# Fitting a minibinder to a Methanosarcina acetyltransferase domain

The surface this binder covers is mostly helical and has two kinds of chemistry side by side: a stretch rich in arginine and lysine, and a greasy patch of leucine, valine and phenylalanine. It belongs to a Methanosarcina protein annotated as containing a heparan-alpha-glucosaminide N-acetyltransferase catalytic domain.

The target sequence: MYRAKGRFWEIDFLRGLAVVLMLGYHFLYDLDFFRLAEFELNSGLLSYIGRGAAEMFILVSGAALSISYSRANGAGASSPTSASHSSSTLASFSAISSSSALTTSAFPSKLFRKYLRRGLKLFTLGLVLTAVTRVFLPERYILFGILHFFGVSAILAYPYLRLKEVNLLMALLFFIPGYWLGTRTFGFSTLIWLGFRPEHFQALDYFPVFPWFGMVLLGIYLGNSLYAGGIRQFAVPAFEGSGAVKGFAWLGKHSLFIYFIHQPLFLALLWTAGYLDLNLI

The starting binder, 70 residues long: MDAADILLRFMRLFLDDDDDDDEDGDPEDRRLRRIARRLEDDKDDPGALARAFVDFMDWLFDDDDDDYDR

Structure prediction before any mutation:
């Protein structure tokens, strides 16, 4: 008998590294936006670092989502006692058989409700950030940022969480239209969250479903491949004792909160240092 | 519509309608219902509104990627 859970340090580490790089890029972007420094942010090395960090963050988060699903689905989620190990195994086998034939049976409302709630929580945090940025920086407020994206993605990902190679194909269905949409603007604003940008659209943070949900699907594929059954399927170096690894893993574990507060904190820092006048009303 | 009513509406998006008193229900639901009831009991008190907002924000952060840990 072993303990049923544990975090994977490599996932937390990669999330931490990605969030640090994204925050660094966002801070340089703020400095350039407020004319406090000048950086080449739309091309060159900095743009590749920023984009790559965002891609890594979303990819690893998709993998974590698939691991969460595998553990919840395989563990039988309803039984907390260890005395039901044999029953859990039968329930897991029965659930696997049912999920290939039935769609509305055993546990779908509880498990779907978990991801619906997760999605609504993240989206609500995004709405709070929208309200804050709209008050303090109304010309570039966050309408559909990464928190909104993760909220929507948690819900949209549900039918894909058990899939593996199919998710590679489905990812293309988001990448190809998403990159095409990135070259165009539109006369309407009702589908900004999908990637249909209106003319002169500007925001501090923008992560539309096309193409970014493709990265979530790739992450789910990797999670189901490399962490099948919620268990690491490959050997890793024993680096988890390193202080740097522990530091980045801690940042990765708290990445949602860190990402939530970073923009208000950057603006407050610049304001208290005397570089900004903010609209406080 | 005042700020307390807006906050209560957001909290209700997360709640099942079927049982308020289920002691065997989801602990997250029970915690959120408790926050909402405390605000409803004292909607005109700015302190109660501030406390409810802080408690709701804390509730929103409570269920993250830790799910893959159980």
């Amino acid at each position: 008998m072993y303990r049923a859970k544990g975090r994977f340090w490599e996932i937390d580490f990669l999330r931490g590294l990605a969030v640090v790089l994204m925050l660094g890029y966002h801070f340089l972007y703020d400095l350039d936006f407020f004319r406090l420094a000048e950086f080449e942010l739309n091309s060159g090395l900095l743009s590749y670092i920023g984009r790559g960090a965002a891609e890594m963050f979303i990819l690893v988060s998709g993998a974590a989502l698939s691991i969460s699903y595998s553990r919840a689905n395989g563990a039988g989620a309803s039984s907390p006692t260890s005395a039901s190990h044999s029953s859990s195994t039968l329930a897991s086998f029965s659930a696997i058989s049912s999920s290939s034939a039935l769609t509305t049976s055993a546990f779908p409302s509880k498990l779907f409700r978990k991801y619906l709630r997760r999605g609504l929580k993240l989206f609500t945090l995004g709405l709070v950030l929208t309200a804050v940025t709209r008050v303090f920086l109304p010309e570039r407020y966050i309408l559909f940022g990464i928190l909104h994206f993760f909220g929507v993605s948690a819900i949209l990902a549900y039918p894909y969480l058990r899939l593996k190679e199919v998710n590679l194909l489905m990812a293309l269905l988001f990448f190809i239209p998403g990159y095409w949409l990135g070259t165009r603007t539109f006369g309407f604003s009702t589908l900004i969250w999908l990637g249909f940008r209106p003319e002169h659209f500007q925001a501090l943070d923008y992560f539309p479903v096309f193409p970014w949900f493709g990265m979530v699907l790739l992450g789910i594929y990797l999670g189901n491949s490399l962490y099948a059954g919620g268990i690491r399927q490959f050997a890793v170096p024993a680096f988890e004792g390193s202080g740097a690894v522990k530091g980045f893993a801690w940042l990765g574990k708290h990445s949602l909160f860190i990402y939530f507060i970073h923009q208000p904190l950057f603006l407050a820092l610049l304001w208290t240092a005397g570089y900004l006048d903010l609209n406080l009303i | 519509m005042d700020a307390a009513d807006i906050l209560l509406r957001f909290m209700r998006l997360f709640l099942d309608d079927d049982d308020d008193d289920d002691e065997d229900g989801d602990p997250e639901d029970r915690r959120l219902r408790r926050i909402a009831r405390r605000l409803e009991d004292d909607k005109d008190d700015p302190g109660a509104l501030a406390r409810a907002f802080v408690d709701f924000m804390d509730w929103l952060f409570d269920d993250d990627d830790d799910d893959y840990d159980r």

At the outset, the binder's Asp16, Asp26, Glu28 and Asp29 form salt bridges with the basic stretch of target Arg113, Arg117 and Lys121. Phe14, on the binder's first helix, rests against target Leu120 and Lys121. Its third helix brings Met57, Leu60 and Phe61 onto the greasy patch around target Leu125, and its tail reaches toward target Arg7.

Every structure here, and every gain, loss or tie, is estimated by computation rather than measured. Each step alters the reference, meaning the best design up to that point, and is compared with it.

## The basic stretch and its neighbors

Step 1. Carrying Asp26Glu + Phe56Tyr, the binder is probably a weaker binder than the reference. Binder Asp26 pairs with target Arg117, and Phe56 only grazes target Thr124. The changes look mild, one lengthening an acid and the other adding a hydroxyl, yet the variant has no reliably modelled position on the target. With no new contacts to read, neither change can be singled out.

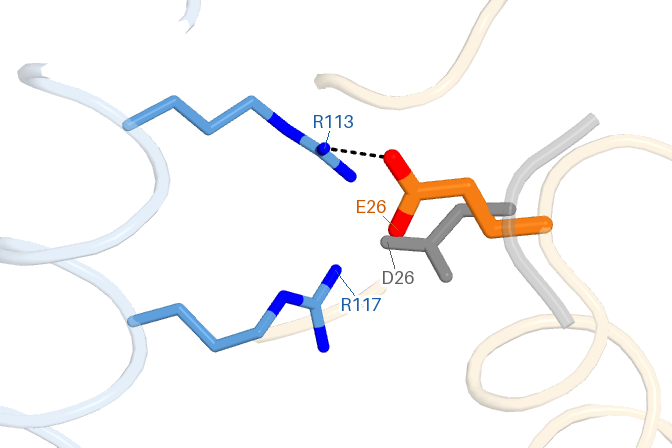
Asp26Glu near target Arg113 and Arg117, with the old side chain in gray, the new one in orange and target residues in blue. In every panel, a dashed line is a polar contact in that particular model; a bond that most other predictions lack is treated as absent in the text.

Step 2. Phe14Gln + Leu60Gly likely disfavors complex formation. In the reference, binder Phe14 lies on target Leu120 and Lys121, while Leu60 covers Lys121, Thr124 and Leu125. Again the model finds no convincing way to dock the variant. Glutamine is polar, and glycine has no side chain and tends to loosen helices, so lost nonpolar packing is a plausible cause.

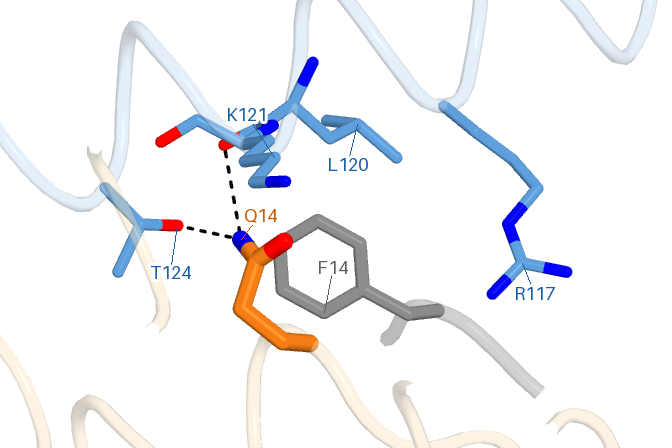
Phe14Gln beside target Arg117, Leu120, Lys121 and Thr124.

Step 3. Here's what Glu28Met is predicted to do to this binder: it keeps affinity about the same. Binder Glu28 bridges to target Arg117 and Lys121, whereas methionine simply leans on Arg117. Exposed salt bridges often contribute little because water competes for both partners, and other binder acids remain nearby, which may be why this charge can be spared.

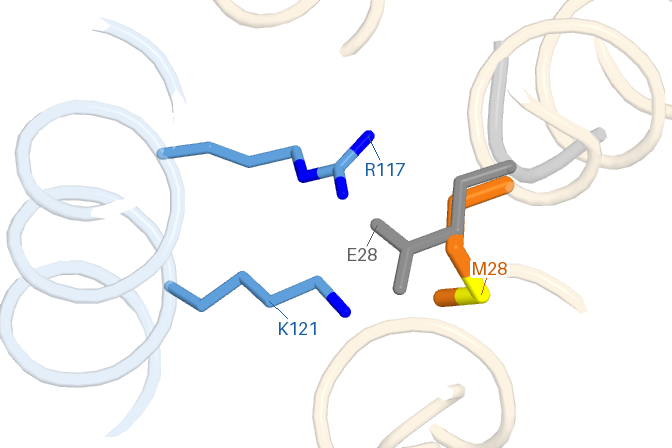
Glu28Met with target Arg117 and Lys121.

## The tail and its approach

Step 4. Should Tyr68Trp be adopted, the target is expected to be held about equally tightly. Binder Tyr68 sits against target Arg7, Ala64, Ile67 and Arg71, with a backbone hydrogen bond to Arg71. Tryptophan merely brushes target Ala64 and Ser68. The contacts don't explain why so much can be lost at no apparent cost.

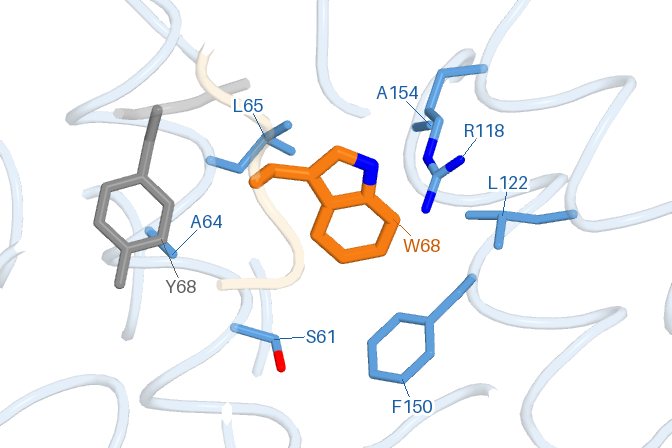
Tyr68Trp, with the old binder laid onto the new pose, among target residues including Ser61, Ala64, Leu65 and Phe150.

Step 5. With Asp67Leu + Tyr68Trp, the binder probably binds much as the reference does. Binder Asp67 hardly reaches target Ser68, while leucine settles against target Tyr115 and Arg118. The pose shifts, and the tryptophan leaves the tyrosine's site for target Ser61, Leu65, Leu122, Phe150 and Ala154, making a backbone hydrogen bond to Arg15. That such different arrangements tie suggests a tail with no strongly preferred seat in this design.

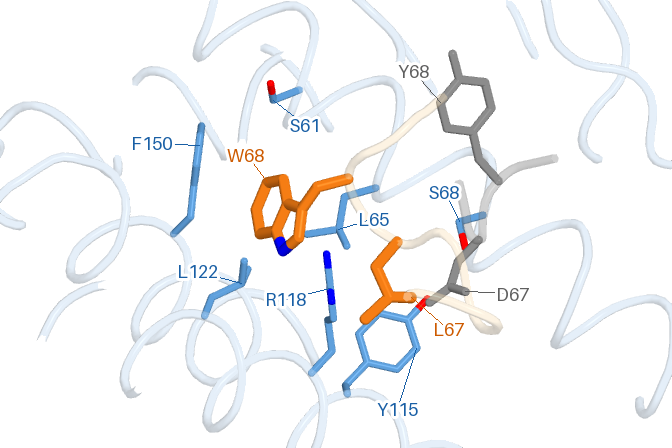
Asp67Leu + Tyr68Trp, with the old binder laid onto the new pose, near target Leu65, Tyr115, Arg118, Leu122 and Phe150.

Step 6. Asp67Thr likely leaves complex formation unaffected. The binder's aspartate skims target Ser68, and threonine skims Ser68 and Arg7. Neither is really engaged, so removing the charge presumably matters little here.

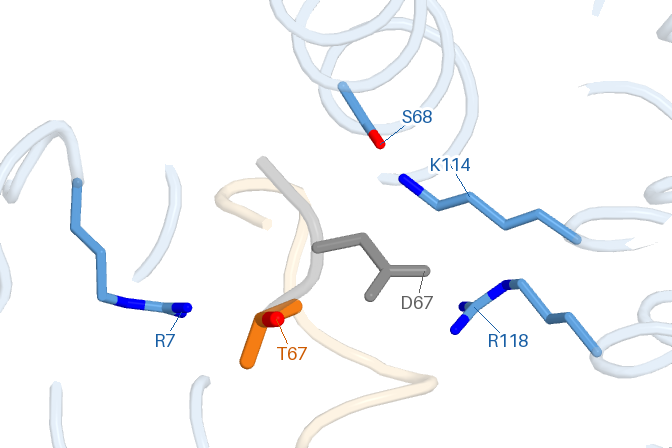
Asp67Thr near target Arg7, Ser68, Lys114 and Arg118.

Step 7. The predicted effect of Glu28Gln + Asp64Ala is to keep affinity roughly unchanged. Binder Gln28 replaces the glutamate's salt bridges with a hydrogen bond to target Lys121. Binder Asp64 has no lasting contact, but alanine touches target Leu122 and makes a backbone hydrogen bond to Arg118. Nearby, binder Asp63 picks up target Arg118 and Lys121 and Asp65 meets His254, while Asp16 stops packing against Arg113. Gains and losses may cancel, and the reference is still the starting design.

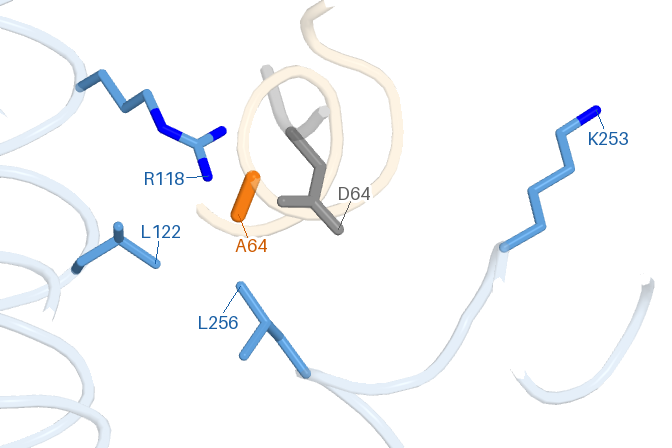
Asp64Ala facing target Arg118, Leu122, Lys253 and Leu256.

## The helices against the greasy patch

Step 8. If Phe14Tyr + Phe61Arg is adopted, the target is predicted to be held more weakly. Binder Phe14 rests on target Leu120 and Lys121, and Phe61 nestles among Leu125, Leu256, Phe257 and Phe260. No trustworthy complex emerges for the variant. Putting arginine into an oily site on an already positive surface is the more obvious suspect, but the hydroxyl at position 14 could also contribute.

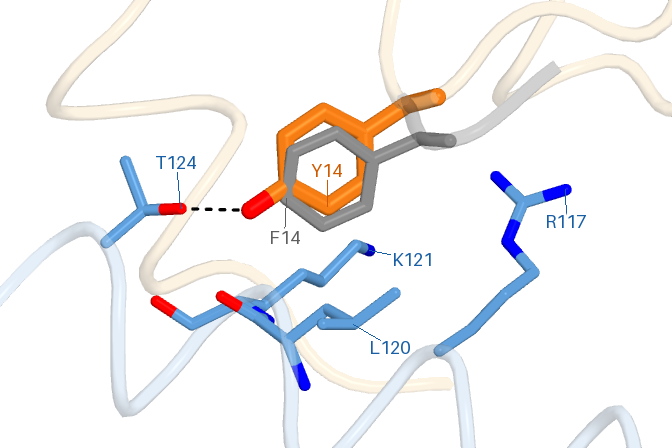
Phe14Tyr beside target Arg117, Leu120, Lys121 and Thr124.

Step 9. Carrying Phe10Tyr, the binder is probably a stronger binder than the reference. Binder Phe10 makes only glancing contact with target Leu127. Tyrosine packs against target Thr124 and hydrogen bonds to it, which seems to suit a polar residue set among leucines: the ring supplies nonpolar surface and the hydroxyl finds a partner. Farther off, binder Tyr68 gains a hydrogen bond to the backbone of target Phe8 and Asp69 meets Arg118, while Asp16 gives up its packing on Arg113. This design becomes the reference.

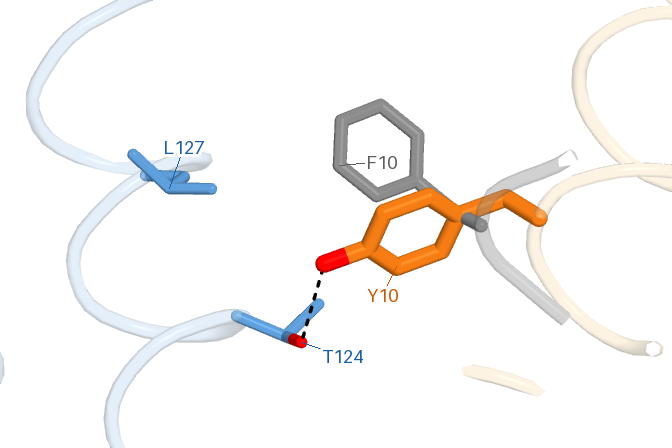
Phe10Tyr with target Thr124 and Leu127.

## The loop after the third helix

Step 10. Asp66His likely makes little difference to complex formation. In the current reference, binder Asp66 lies against target Ser68, whereas histidine just grazes Arg7. The neighboring acids trade partners: binder Asp63, Asp64 and Asp65 gain contacts with target Lys121, Leu256 and Arg7 respectively, while Asp62 loses Lys121 and Asp69 loses Arg118. This acidic run appears to have several comparable arrangements.

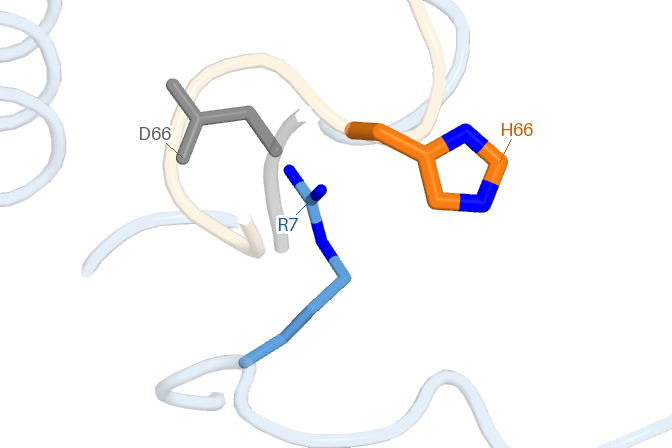
Asp66His near target Arg7, with the old binder laid onto the new pose.

Step 11. Here's what Asp17Pro + Asp64Ile does to this binder in the prediction: it raises affinity. Binder position 17 stays clear of the target as either residue, though proline might stiffen its loop. At position 64, an unengaged aspartate gives way to an isoleucine that packs against target Leu122 and makes a backbone hydrogen bond to Arg118. The pose shifts, and binder Asp65 settles by target Lys253 and His254, hydrogen bonding to the backbone of Leu256, while Asp69 leaves Arg118.

Alanine made the same contacts at position 64 in step 7 without a predicted gain. Isoleucine's extra bulk may matter, but so may the proline or the different background. Both changes are carried forward.

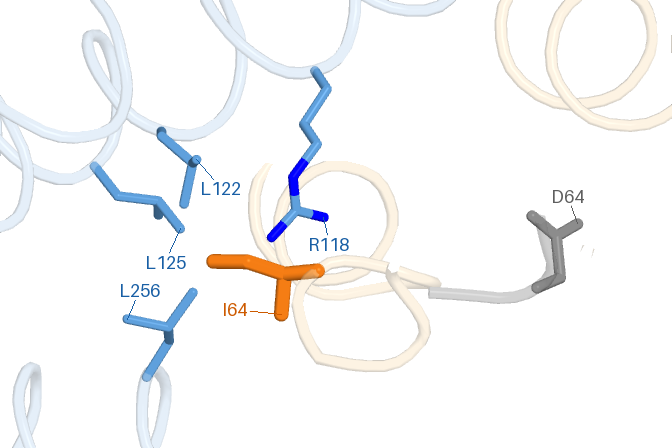
Asp64Ile, with the old binder laid onto the new pose, near target Arg118, Leu122, Leu125 and Leu256.

## Around target Leu125

Step 12. Should Leu60Val + Phe61Leu be adopted, the target is expected to be held more tightly. Binder Val60 keeps the leucine's contacts with target Lys121 and Leu125 but lets go of Thr124. Binder Leu61 touches target Leu125, Phe257 and Phe260, just as the phenylalanine does in the reference. Elsewhere, binder Asp63 gains a salt bridge to target Lys121 and Asp65 a hydrogen bond to the backbone of Phe257. Binder Trp59 loses its backbone bond to Lys121, and Asp66 its bridge to Arg7.

Both new residues are smaller but still hydrophobic, which may let the helix and following loop seat more comfortably. Their separate effects are unknown, and the pair joins the reference.

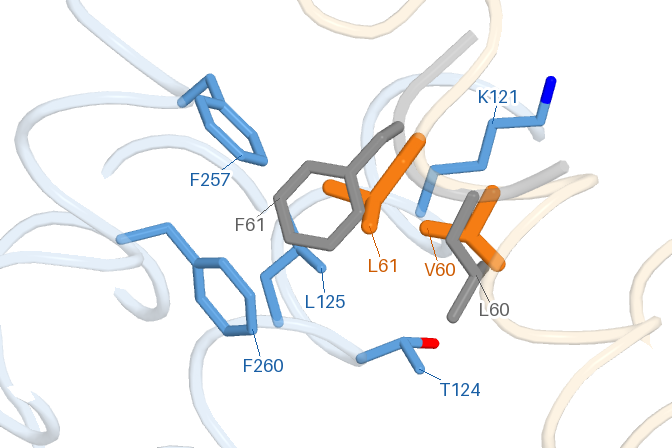
Leu60Val + Phe61Leu against target Lys121, Thr124, Leu125, Phe257 and Phe260.

## The tail and the rim of the interface

Step 13. With Arg9Ala + Arg70Tyr, the binder is probably no different in strength from the reference. Binder position 9 has no persistent target contact before or after. Tyr70 keeps the arginine's backbone hydrogen bond to target Lys114 and adds packing against Ser68, Lys114, Tyr115 and Arg118. However, binder Tyr68 loses its bond to target Phe8 and its packing on Ile11 and Ser68, and binder Asp67 comes close to the like charge of target Asp12. These costs may offset the new packing, along with the backbone bonds gained by binder Asp63 and Tyr68.

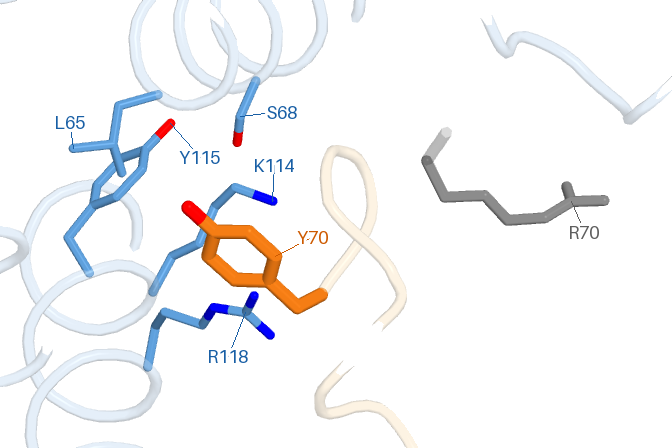
Arg70Tyr among target Leu65, Ser68, Lys114, Tyr115 and Arg118.

Step 14. Ile64Met + Asp67Pro likely works against complex formation. Binder Met64 still touches target Leu122 and Leu125 and reaches Leu256 and Phe257, but drops the isoleucine's contact with Lys121 and backbone bond to Arg118. Binder Asp67, hardly engaged in the starting design, now forms salt bridges with target Arg7 and Arg15. Proline forfeits them, keeping the backbone bond to Ser68 and resting on Arg118.

Binder Phe56, Asp63 and Asp65 also lose contacts with target Thr124, Lys121 and Ser255. Either change could be responsible, but the tolerance seen at position 67 in steps 5 and 6 may no longer apply now that the aspartate has partners.

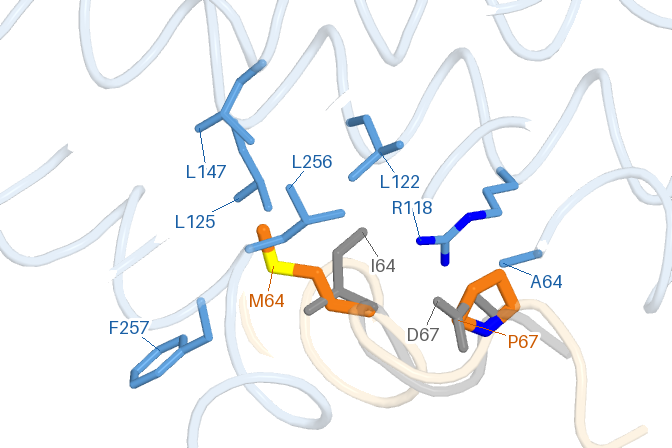
Ile64Met + Asp67Pro with target residues including Ala64, Arg118, Leu122, Leu125, Leu256 and Phe257.

Step 15. As modelled, Asp18Asn + Arg70Tyr keeps this binder's affinity about where it is. Binder position 18 stays away from the target either way. Tyr70 lies on target Lys114, Tyr115 and Arg118, this time without the arginine's backbone bond to Lys114, and binder Phe14 gains a backbone bond to target Arg113. As in step 13, added packing at the tip brings no predicted benefit, perhaps because a chain end is mobile.

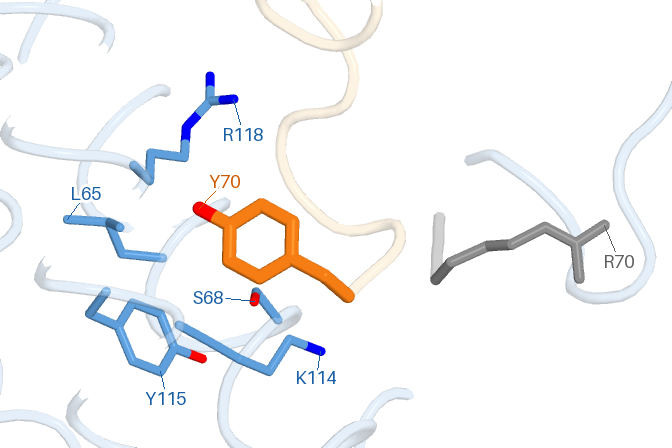
Arg70Tyr near target Leu65, Ser68, Lys114, Tyr115 and Arg118.

Step 16. Were Asp26Glu + Asp29Gln adopted, the target would probably be held about as tightly as before. Both binder aspartates lose their salt bridges to target Arg117: Glu26 only brushes target Lys110, and Gln29 only brushes Arg117. Binder Phe56 also comes off Thr124. Glu28 remains and may supply enough charge. The tolerance of Asp26Glu here casts suspicion on Phe56Tyr in step 1, although the backgrounds differ.

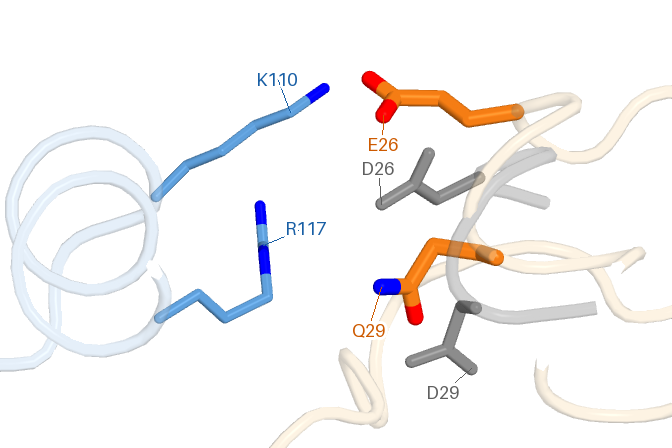
Asp26Glu + Asp29Gln near target Lys110 and Arg117.

## The whole interface

The best design is the one from step 12, combining Phe10Tyr + Asp17Pro + Leu60Val + Phe61Leu + Asp64Ile. It is predicted to bind far better than the starting design, and its interface is modelled with confidence.

Its sequence: MDAADILLRYMRLFLDPDDDDDEDGDPEDRRLRRIARRLEDDKDDPGALARAFVDFMDWVLDDIDDDYDR

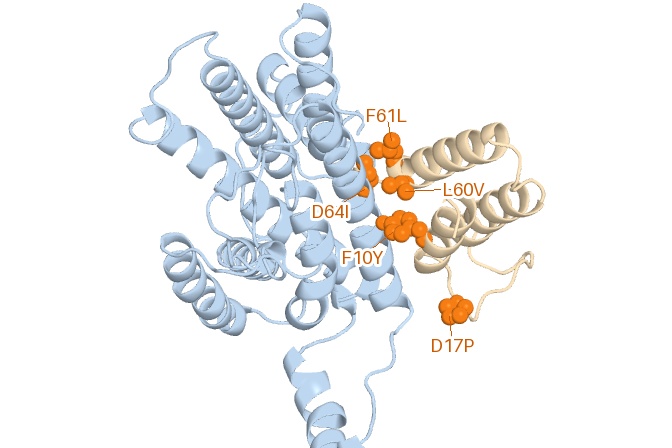
The whole final complex, with the target in pale blue, the binder in pale orange and the side chains that differ from the start as orange spheres.

## What this target wants

The predictions favor a hydrophobic center laid over target Leu120, Leu122, Leu125, Phe257 and Phe260. In the binder, that means phenylalanine at 14 and modest aliphatic side chains at 60, 61 and 64, flanked by Met57 and Trp59. At position 10 they favor tyrosine, which can hydrogen bond to target Thr124 and is the only gain traced to a single change.

Around that center, the favored design places acids by the target's positive charges: binder Asp63 at Lys121, and Asp67 at Arg7 and Arg15. Binder Asp65 bonds to the backbone of target Ser255 to Phe257, and Tyr68 tucks in by target Phe8, Ile11 and Asp12. The acids at binder positions 26, 28 and 29 look more negotiable, though they are never all removed together, and extra aromatic bulk at 68 or 70 brings no predicted gain.

The changes to avoid all come in pairs, so each warning is provisional. The predictions disfavor replacing Phe14 while putting glycine at 60 or arginine at 61, tyrosine at 56 alongside glutamate at 26, and methionine at 64 with proline at 67 once the tail's salt bridges have formed.